# Nanobody edits against the multi-ubiquitin domain-containing protein

The target is a multi-ubiquitin domain-containing protein from Micrococcales; the sequence may be one domain of it.

Target sequence: MSAEASKKPDNPSTYEIVVNGQLKEVPAATVTYASVGAIAFPEHAGNGDITFVITYRKAHEPKEGSLTEGGTVEVKHRGTVFNVTFTRRS

Starting nanobody: QVQLQESGGGLVQPGGSLRLSCAASGRLSRYANVSWFRQAPGKEREFVATAVLRSGKIFYADSVQGRFTVSRDNAKNTVYLQMNSLKPEDTAVYYCAILGFRSSDGAKFYWGQGTQVTVSS

Structure prediction before any mutation:
């Protein structure tokens, strides 16, 4: 029996991010505006009267910035931080 | 717990089409979004598309925009990914993931085992 290959697929790997100071798991490095907003404010998920205001840091290039509707962020396995607030459209 | 089953993968020639299905054990209305991801051998899992269930808005990765379409059948609690104009670089295991709100831990992702798509002549 040869040595156990280190290239076996892991369990579906998760990425550990921080959203408004809370640790959360996501299924892939690419996270969407919709997912981050829903993680931060589940009661506002998909609400057309709400616009999330999302900033991030400690991501992959670009390492920091704003995440807008339709956009994505490439997160690290650990350490990427999101700050989320929201506004109401009138 | 949410259980997901992907299906519809297979071998197809470049330029061909496939439709993937993601069947959920619960009502789709209980979820924030349904997303599709894919993972090619030796690469990280990457985003393909997401459907925001409450609003009906759908967002696509640039690499698939115009070629892939998400739809759903609420009566069957199933989300579909119609993949057209397939290219060899679309070869991957495709996963659906659902962001749900029904745990004490707030929003949580659930995902299935994946379905293999191979685009090769």
């Amino acid at each position: 029996m040869s040595a156990e290959a280190s290239k076996k697929p892991d369990n579906p790997s998760t990425y550990e991010i921080v959203v408004n100071g809370q640790l959360k798991e996501v299924p892939a490095a690419t996270v969407t505006y919709a997912s981050v907003g829903a993680i931060a404010f589940p009661e506002h998920a998909g609400n057309g009267d709400i616009t999330f205001v999302i900033t991030y840091r400690k991501a992959h290039e670009p390492k920091e910035g704003s995440l807008t509707e339709g956009g994505t962020v490439e997160v690290k396995h650990r350490g990427t931080v999101f700050n989320v607030t929201f506004t109401r459209r009138s | 717990q949410v259980q997901l089953q992907e299906s519809g993968g297979g071998l197809v020639q470049p330029g061909g089409s496939l439709r993937l299905s993601c069947a959920a054990s619960g009502r789709l209305s209980r979820y924030a979004n349904v997303s599709w991801f894919r993972q090619a051998p030796g690469k990280e899992r990457e985003f393909v598309a997401t459907a925001v269930l409450r609003s009906g808005k759908i967002f696509y990765a640039d690499s698939v925009q115009g070629r892939f379409t998400v739809s759903r059948d609420n009566a069957k609690n199933t989300v579909y990914l119609q993949m057209n104009s397939l290219k060899p670089e679309d070869t991957a295991v495709y996963y659906c993931a659902i962001l749900g709100f029904r745990s004490s831990d707030g929003a949580k992702f659930y995902w299935g085992q994946g379905t293999q798509v191979t685009v090769s002549s």

Structures and outcomes alike are computed: the effect of each edit was inferred from how a structure prediction model rated the interface, and nothing was measured. Residues are numbered sequentially along each chain.

**Trial 1.** The first parent was the starting nanobody. N33, in the binder's first CDR loop, formed a hydrogen bond with the target's S35. Change: N to E at position 33. Predicted effect on the binder's hold on the target: tighter. E33 became part of the parent. Its side chain kept a hydrogen bond to S35, added one to that residue's backbone, and rested against the target's A34 and S35. Elsewhere, the binder's E44 gained a hydrogen bond to the target's H77. A likely reason is that the longer, charged carboxylate could engage the polar serine more fully than the asparagine did.

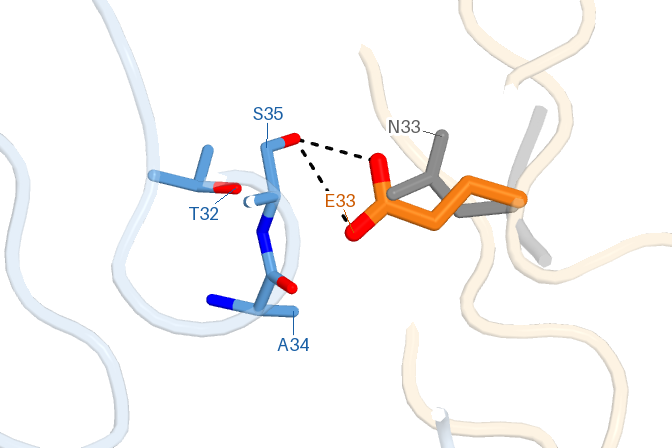
Close-up of N33E near the target's T32, A34 and S35, with the old side chain in gray, the new one in orange and the target's residues in blue. These views use one predicted model apiece and draw its polar contacts as dashes; the text follows the consensus of the predictions, so the two can differ.

**Trial 2.** K57, in the binder's second CDR loop, formed a salt bridge with the target's E69. The edit was K to M at position 57. The K57M variant's grip on the target was predicted to be looser than before, and the parent kept its lysine. M57 made only marginal contact with E69. Methionine is about as long as lysine but carries no charge, so the loss of the salt bridge probably explains the result.

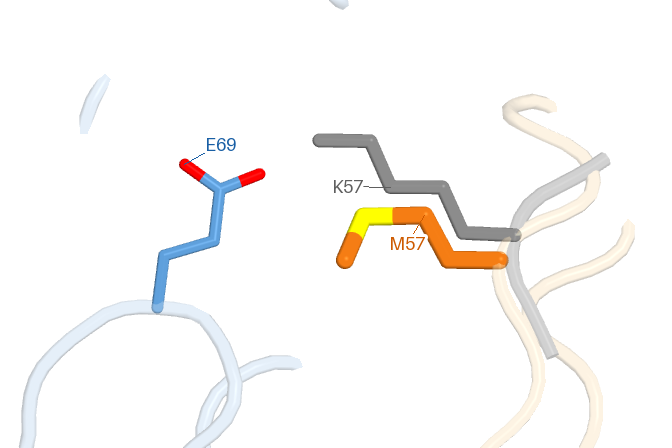
Close-up of K57M beside the target's E69.

**Trial 3.** The same lysine, still paired with the target's E69, was edited from K to L. The entry for K57L lists its predicted effect on binding as strongly unfavorable, and the parent was unchanged. L57 did lie against E69, and the binder's V52 picked up a contact with the target's A34, but E33 lost its hydrogen bond to the backbone of S35. Contact alone did not make up for the missing positive charge, which is the likeliest common cause of this result and the methionine's.

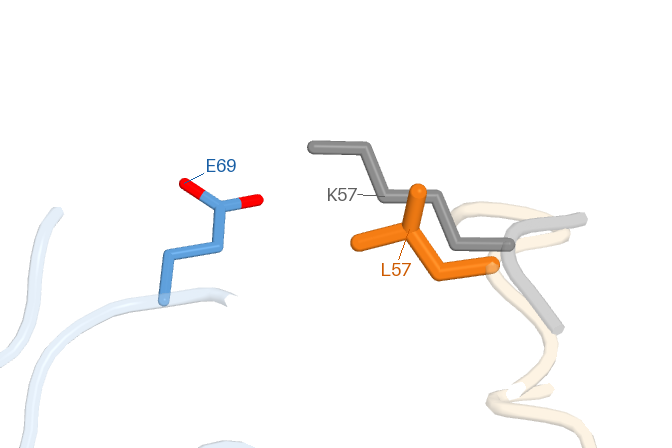
Close-up of K57L beside the target's E69.

**Trial 4.** E33, which rested against the target's A34 and S35 and hydrogen-bonded to both the side chain and the backbone of S35, was edited from E to I. Change: E to I at position 33. Predicted effect on the binder's hold on the target: looser. The edit was dropped. I33 kept contact with A34 but lost both hydrogen bonds, while K57 gained some contact with E69 alongside. Isoleucine is nonpolar and cannot replace those hydrogen bonds, a plausible reason for the decline.

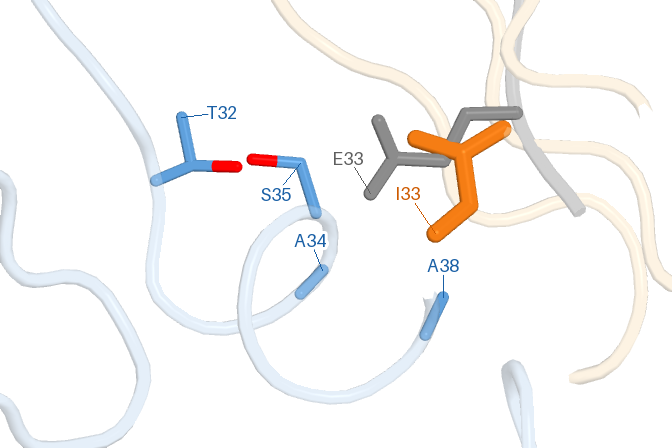
Close-up of E33I near the target's T32, A34, S35 and A38.

**Trial 5.** L99, in the binder's third CDR loop, sat against the target's S35 and I39. The edit was L to G at position 99. The L99G variant's grip on the target was predicted to be much looser than before, so the parent kept L99. The model did not settle on a dependable placement, which leaves no new contacts to interpret. Glycine has no side chain to cover I39, and losing that greasy surface may be what hurt.

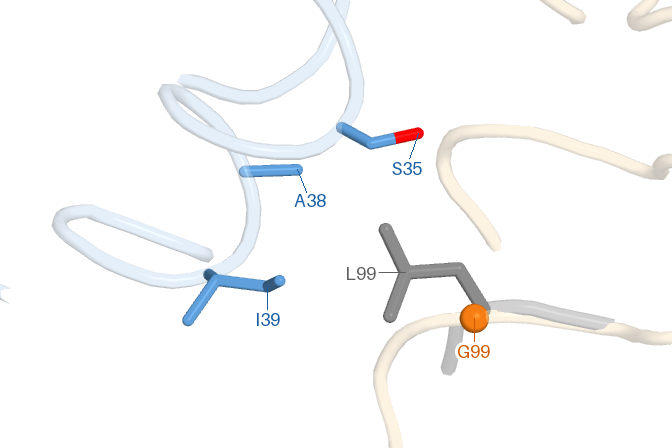
Close-up of L99G laid onto the earlier design's pose, near the target's S35, A38 and I39.

**Trial 6.** F109, also in the third CDR loop, lay against the target's V26 and P27. The edit was F to L at position 109. The entry for F109L lists its predicted effect on binding as strongly unfavorable, and the phenylalanine stayed. No reliable pose came out of the model, so the new contacts are unknown. Leucine is greasy too, but smaller and not aromatic; the lost ring is a reasonable suspect.

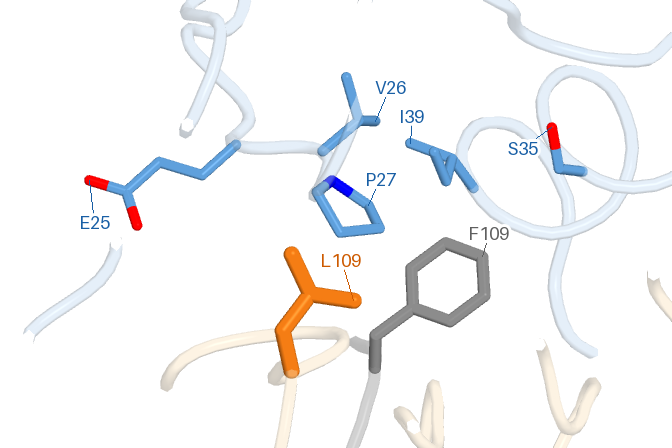
Close-up of F109L near the target's E25, V26, P27, S35 and I39.

**Trial 7.** Position 33 was edited again, this time from E to R. The glutamate in the parent still held the target's S35 through side-chain and backbone hydrogen bonds, with A34 close by. Change: E to R at position 33. Predicted effect on the binder's hold on the target: much looser. The parent kept E33. The variant had no trustworthy placement, so its contacts cannot be read. Arginine is bulkier and opposite in charge, and either difference could be to blame.

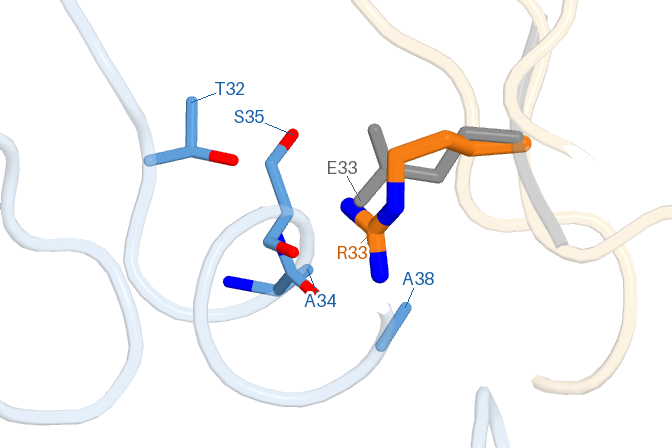
Close-up of E33R laid onto the earlier design's pose, near the target's T32, A34, S35 and A38.

**Trial 8.** F59, in the second CDR loop, only grazed the target's G70 in the parent. The edit was F to R at position 59. The F59R variant's grip on the target was predicted to be looser than before, and the edit was not kept. Yet R59 gained a hydrogen bond to the backbone of G70 and lay against T72. The contacts therefore do not explain the decline; one possibility is that a flexible, charged side chain is costlier to hold in place than an aromatic ring.

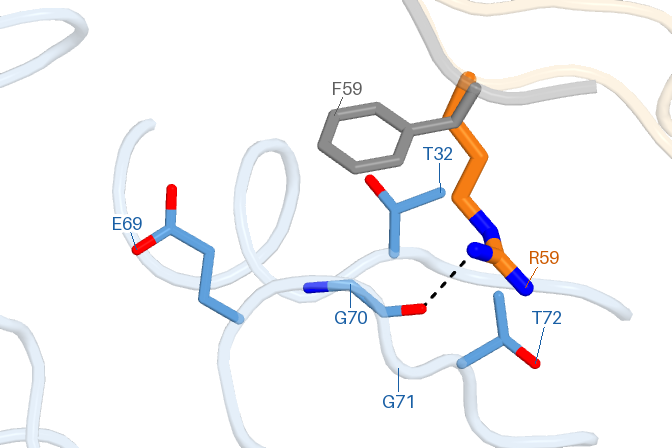
Close-up of F59R near the target's T32, E69, G70, G71 and T72.

**Trial 9.** F101, in the third CDR loop, sat against the target's P42. The edit was F to R at position 101. The entry for F101R lists its predicted effect on binding as favorable, and R101 joined E33 in the parent. The new side chain touched P42 and A45 only lightly, so the contacts do not account for the gain. At most, the result suggests that a large greasy residue is not required here.

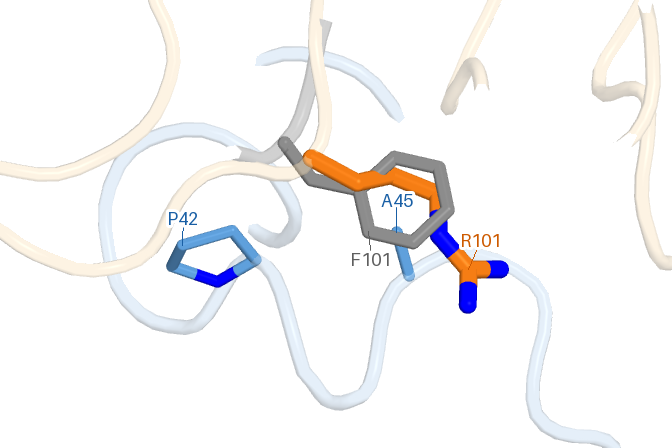
Close-up of F101R near the target's P42 and A45.

**Trial 10.** A107, in the third CDR loop, rested against the target's I39 and shared a backbone-to-backbone hydrogen bond with it. Change: A to S at position 107. Predicted effect on the binder's hold on the target: neither tighter nor looser. The parent kept its alanine. S107 still touched I39, but the backbone hydrogen bond was gone, as was one from the backbone of the binder's D105 to the target's K24. Why those losses cost nothing is not clear from the contacts; the two side chains are at least similar in size.

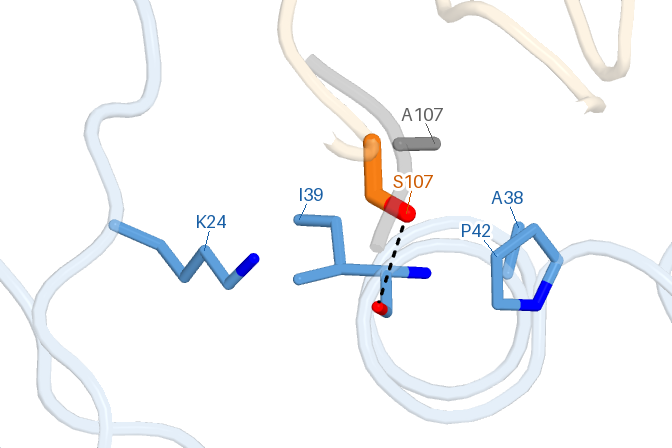
Close-up of A107S near the target's K24, A38, I39 and P42.

**Trial 11.** R54, in the second CDR loop, lay against the target's G46 and N47. The edit was R to S at position 54. The R54S variant's grip on the target was predicted to be much looser than before, and the arginine stayed. The model gave no dependable pose to examine. Serine is far shorter and uncharged, so it probably cannot cover the surface that arginine did.

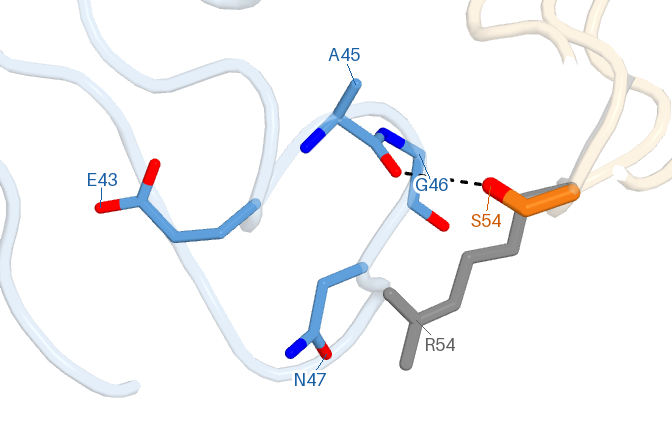
Close-up of R54S near the target's E43, A45, G46 and N47.

**Trial 12.** S55, next to R54, just brushed the target's G46. The edit was S to Q at position 55. The entry for S55Q lists its predicted effect on binding as unfavorable, and the serine was kept. Q55 actually made closer contact with G46 and hydrogen-bonded to its backbone. The visible contacts thus point the other way from the outcome; perhaps the larger, more flexible side chain carries a cost they do not show.

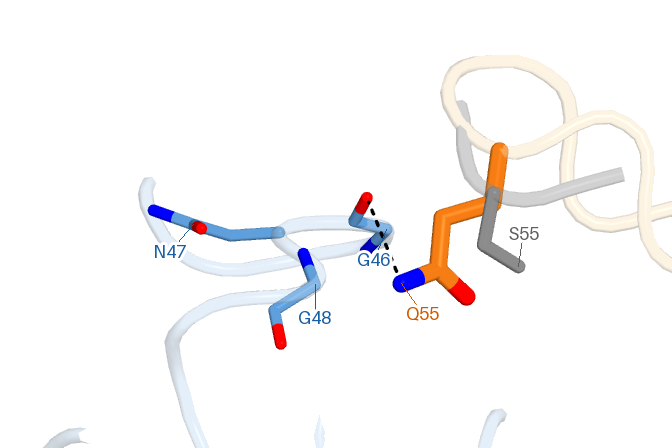
Close-up of S55Q near the target's G46, N47 and G48.

**Trial 13.** F109, still lying against the target's V26 and P27, was edited from F to W. Change: F to W at position 109. Predicted effect on the binder's hold on the target: tighter. W109 entered the parent beside E33 and R101. Its side chain kept contact with P27 and gained a hydrogen bond to the backbone of E25. Some contacts were lost elsewhere: E33 with A34 and with the backbone of S35, and L99 with S35. Tryptophan keeps an aromatic surface and adds a polar group that phenylalanine lacks, which may outweigh those losses.

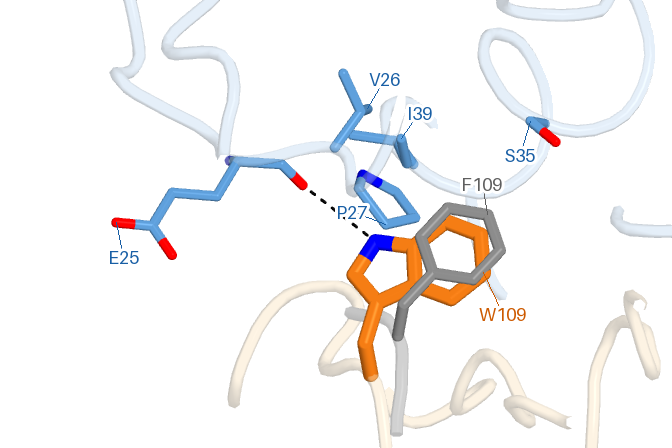
Close-up of F109W near the target's E25, V26, P27, S35 and I39.

**Trial 14.** A32, in the first CDR loop, made slight contact with the target's A38 and A45. The edit was A to L at position 32. The A32L variant's grip on the target was predicted to be much looser than before, and the parent kept A32. L32 lay against P42 and A45, but the whole pose shifted. E33 regained its contacts with A34 and the S35 backbone, and E44 met H77, while R101 lost A45 and W109 lost its hydrogen bond to E25. The added bulk may have forced the shift.

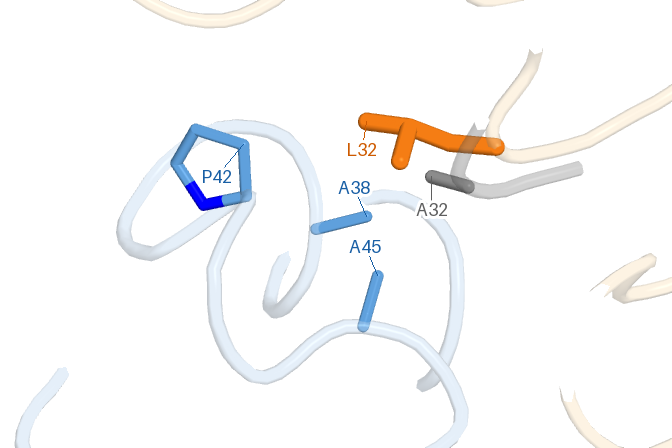
Close-up of A32L near the target's A38, P42 and A45.

**Trial 15.** D105, in the third CDR loop, had no steady contact with the target in the parent. The edit was D to G at position 105. The entry for D105G lists its predicted effect on binding as strongly unfavorable, and the aspartate stayed. G105 touched nothing steadily either. L99 gained contact with S35, but S55 lost G46, R101 lost A45, and W109 lost its hydrogen bond to E25. Glycine is more flexible than aspartate, so a less ordered loop is one possible reason.

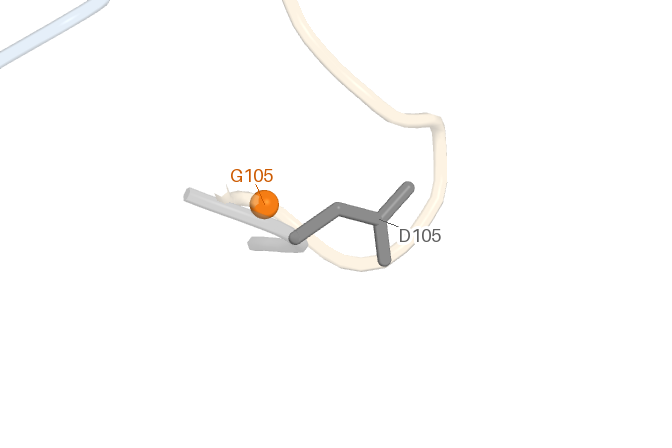
Close-up of D105G, with no target residue close enough to be drawn.

**Trial 16.** K108, the neighbor of W109, had no steady contact with the target. Change: K to Y at position 108. Predicted effect on the binder's hold on the target: much looser. The lysine was kept. Y108 made no steady contact either, and E33 even regained A34 and the backbone of S35. The contacts do not explain this result.

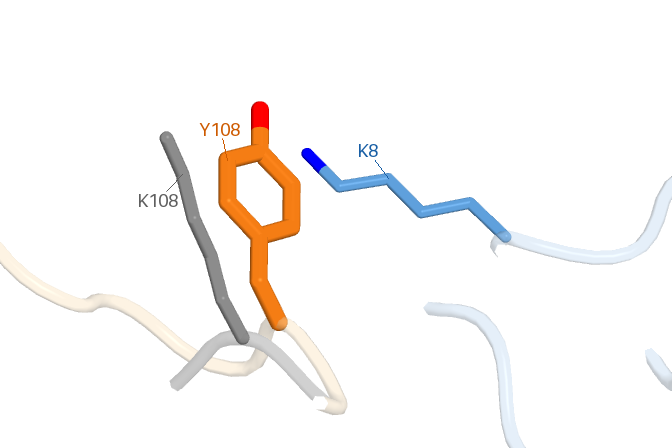
Close-up of K108Y near the target's K8.

The best design overall is the parent that came out of trial 13, carrying E33, R101 and W109. It was predicted to bind far better than the starting nanobody.

Final nanobody: QVQLQESGGGLVQPGGSLRLSCAASGRLSRYAEVSWFRQAPGKEREFVATAVLRSGKIFYADSVQGRFTVSRDNAKNTVYLQMNSLKPEDTAVYYCAILGRRSSDGAKWYWGQGTQVTVSS

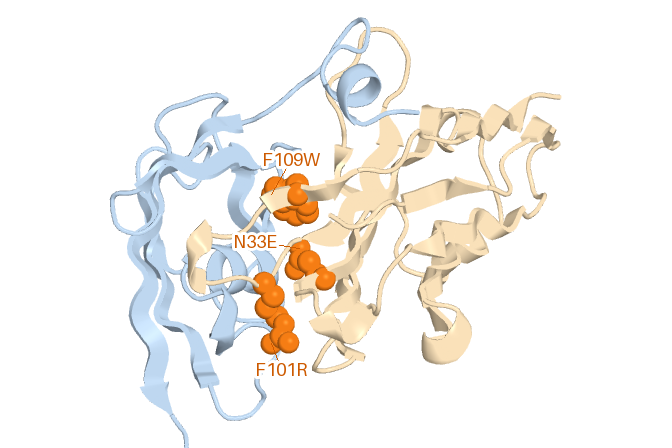
The whole final complex, with the target in pale blue, the binder in pale orange and the side chains that differ from the start shown as orange spheres.

## What this target wants from a binder

The predictions favor a negative, hydrogen-bonding side chain at position 33, facing the target's S35: glutamate did better than asparagine, isoleucine or arginine. At position 57 they favor a positive charge opposite E69, since neither methionine nor leucine could stand in for lysine.

Position 109 calls for a large aromatic side chain against P27. Tryptophan was preferred to phenylalanine, and leucine fared badly. L99 should keep a greasy side chain against I39, and R54 its long one over G46 and N47, though each rests on a single substitution. At 101, arginine was preferred to phenylalanine for reasons the contacts leave open.

More contact was not always better: F59R and S55Q both gained hydrogen bonds yet were predicted to bind less well. The predictions also advise against bulk at position 32, glycine at 105 and tyrosine at 108, even though the last two positions barely involve the target. Serine at 107 appears tolerated.

The framework residues F37, E44, R45, F47 and W111 also line the modelled interface, around the target's S13, Y15, P27, A28, T30 and T32. None was edited, so keeping them is the cautious choice, not a tested one.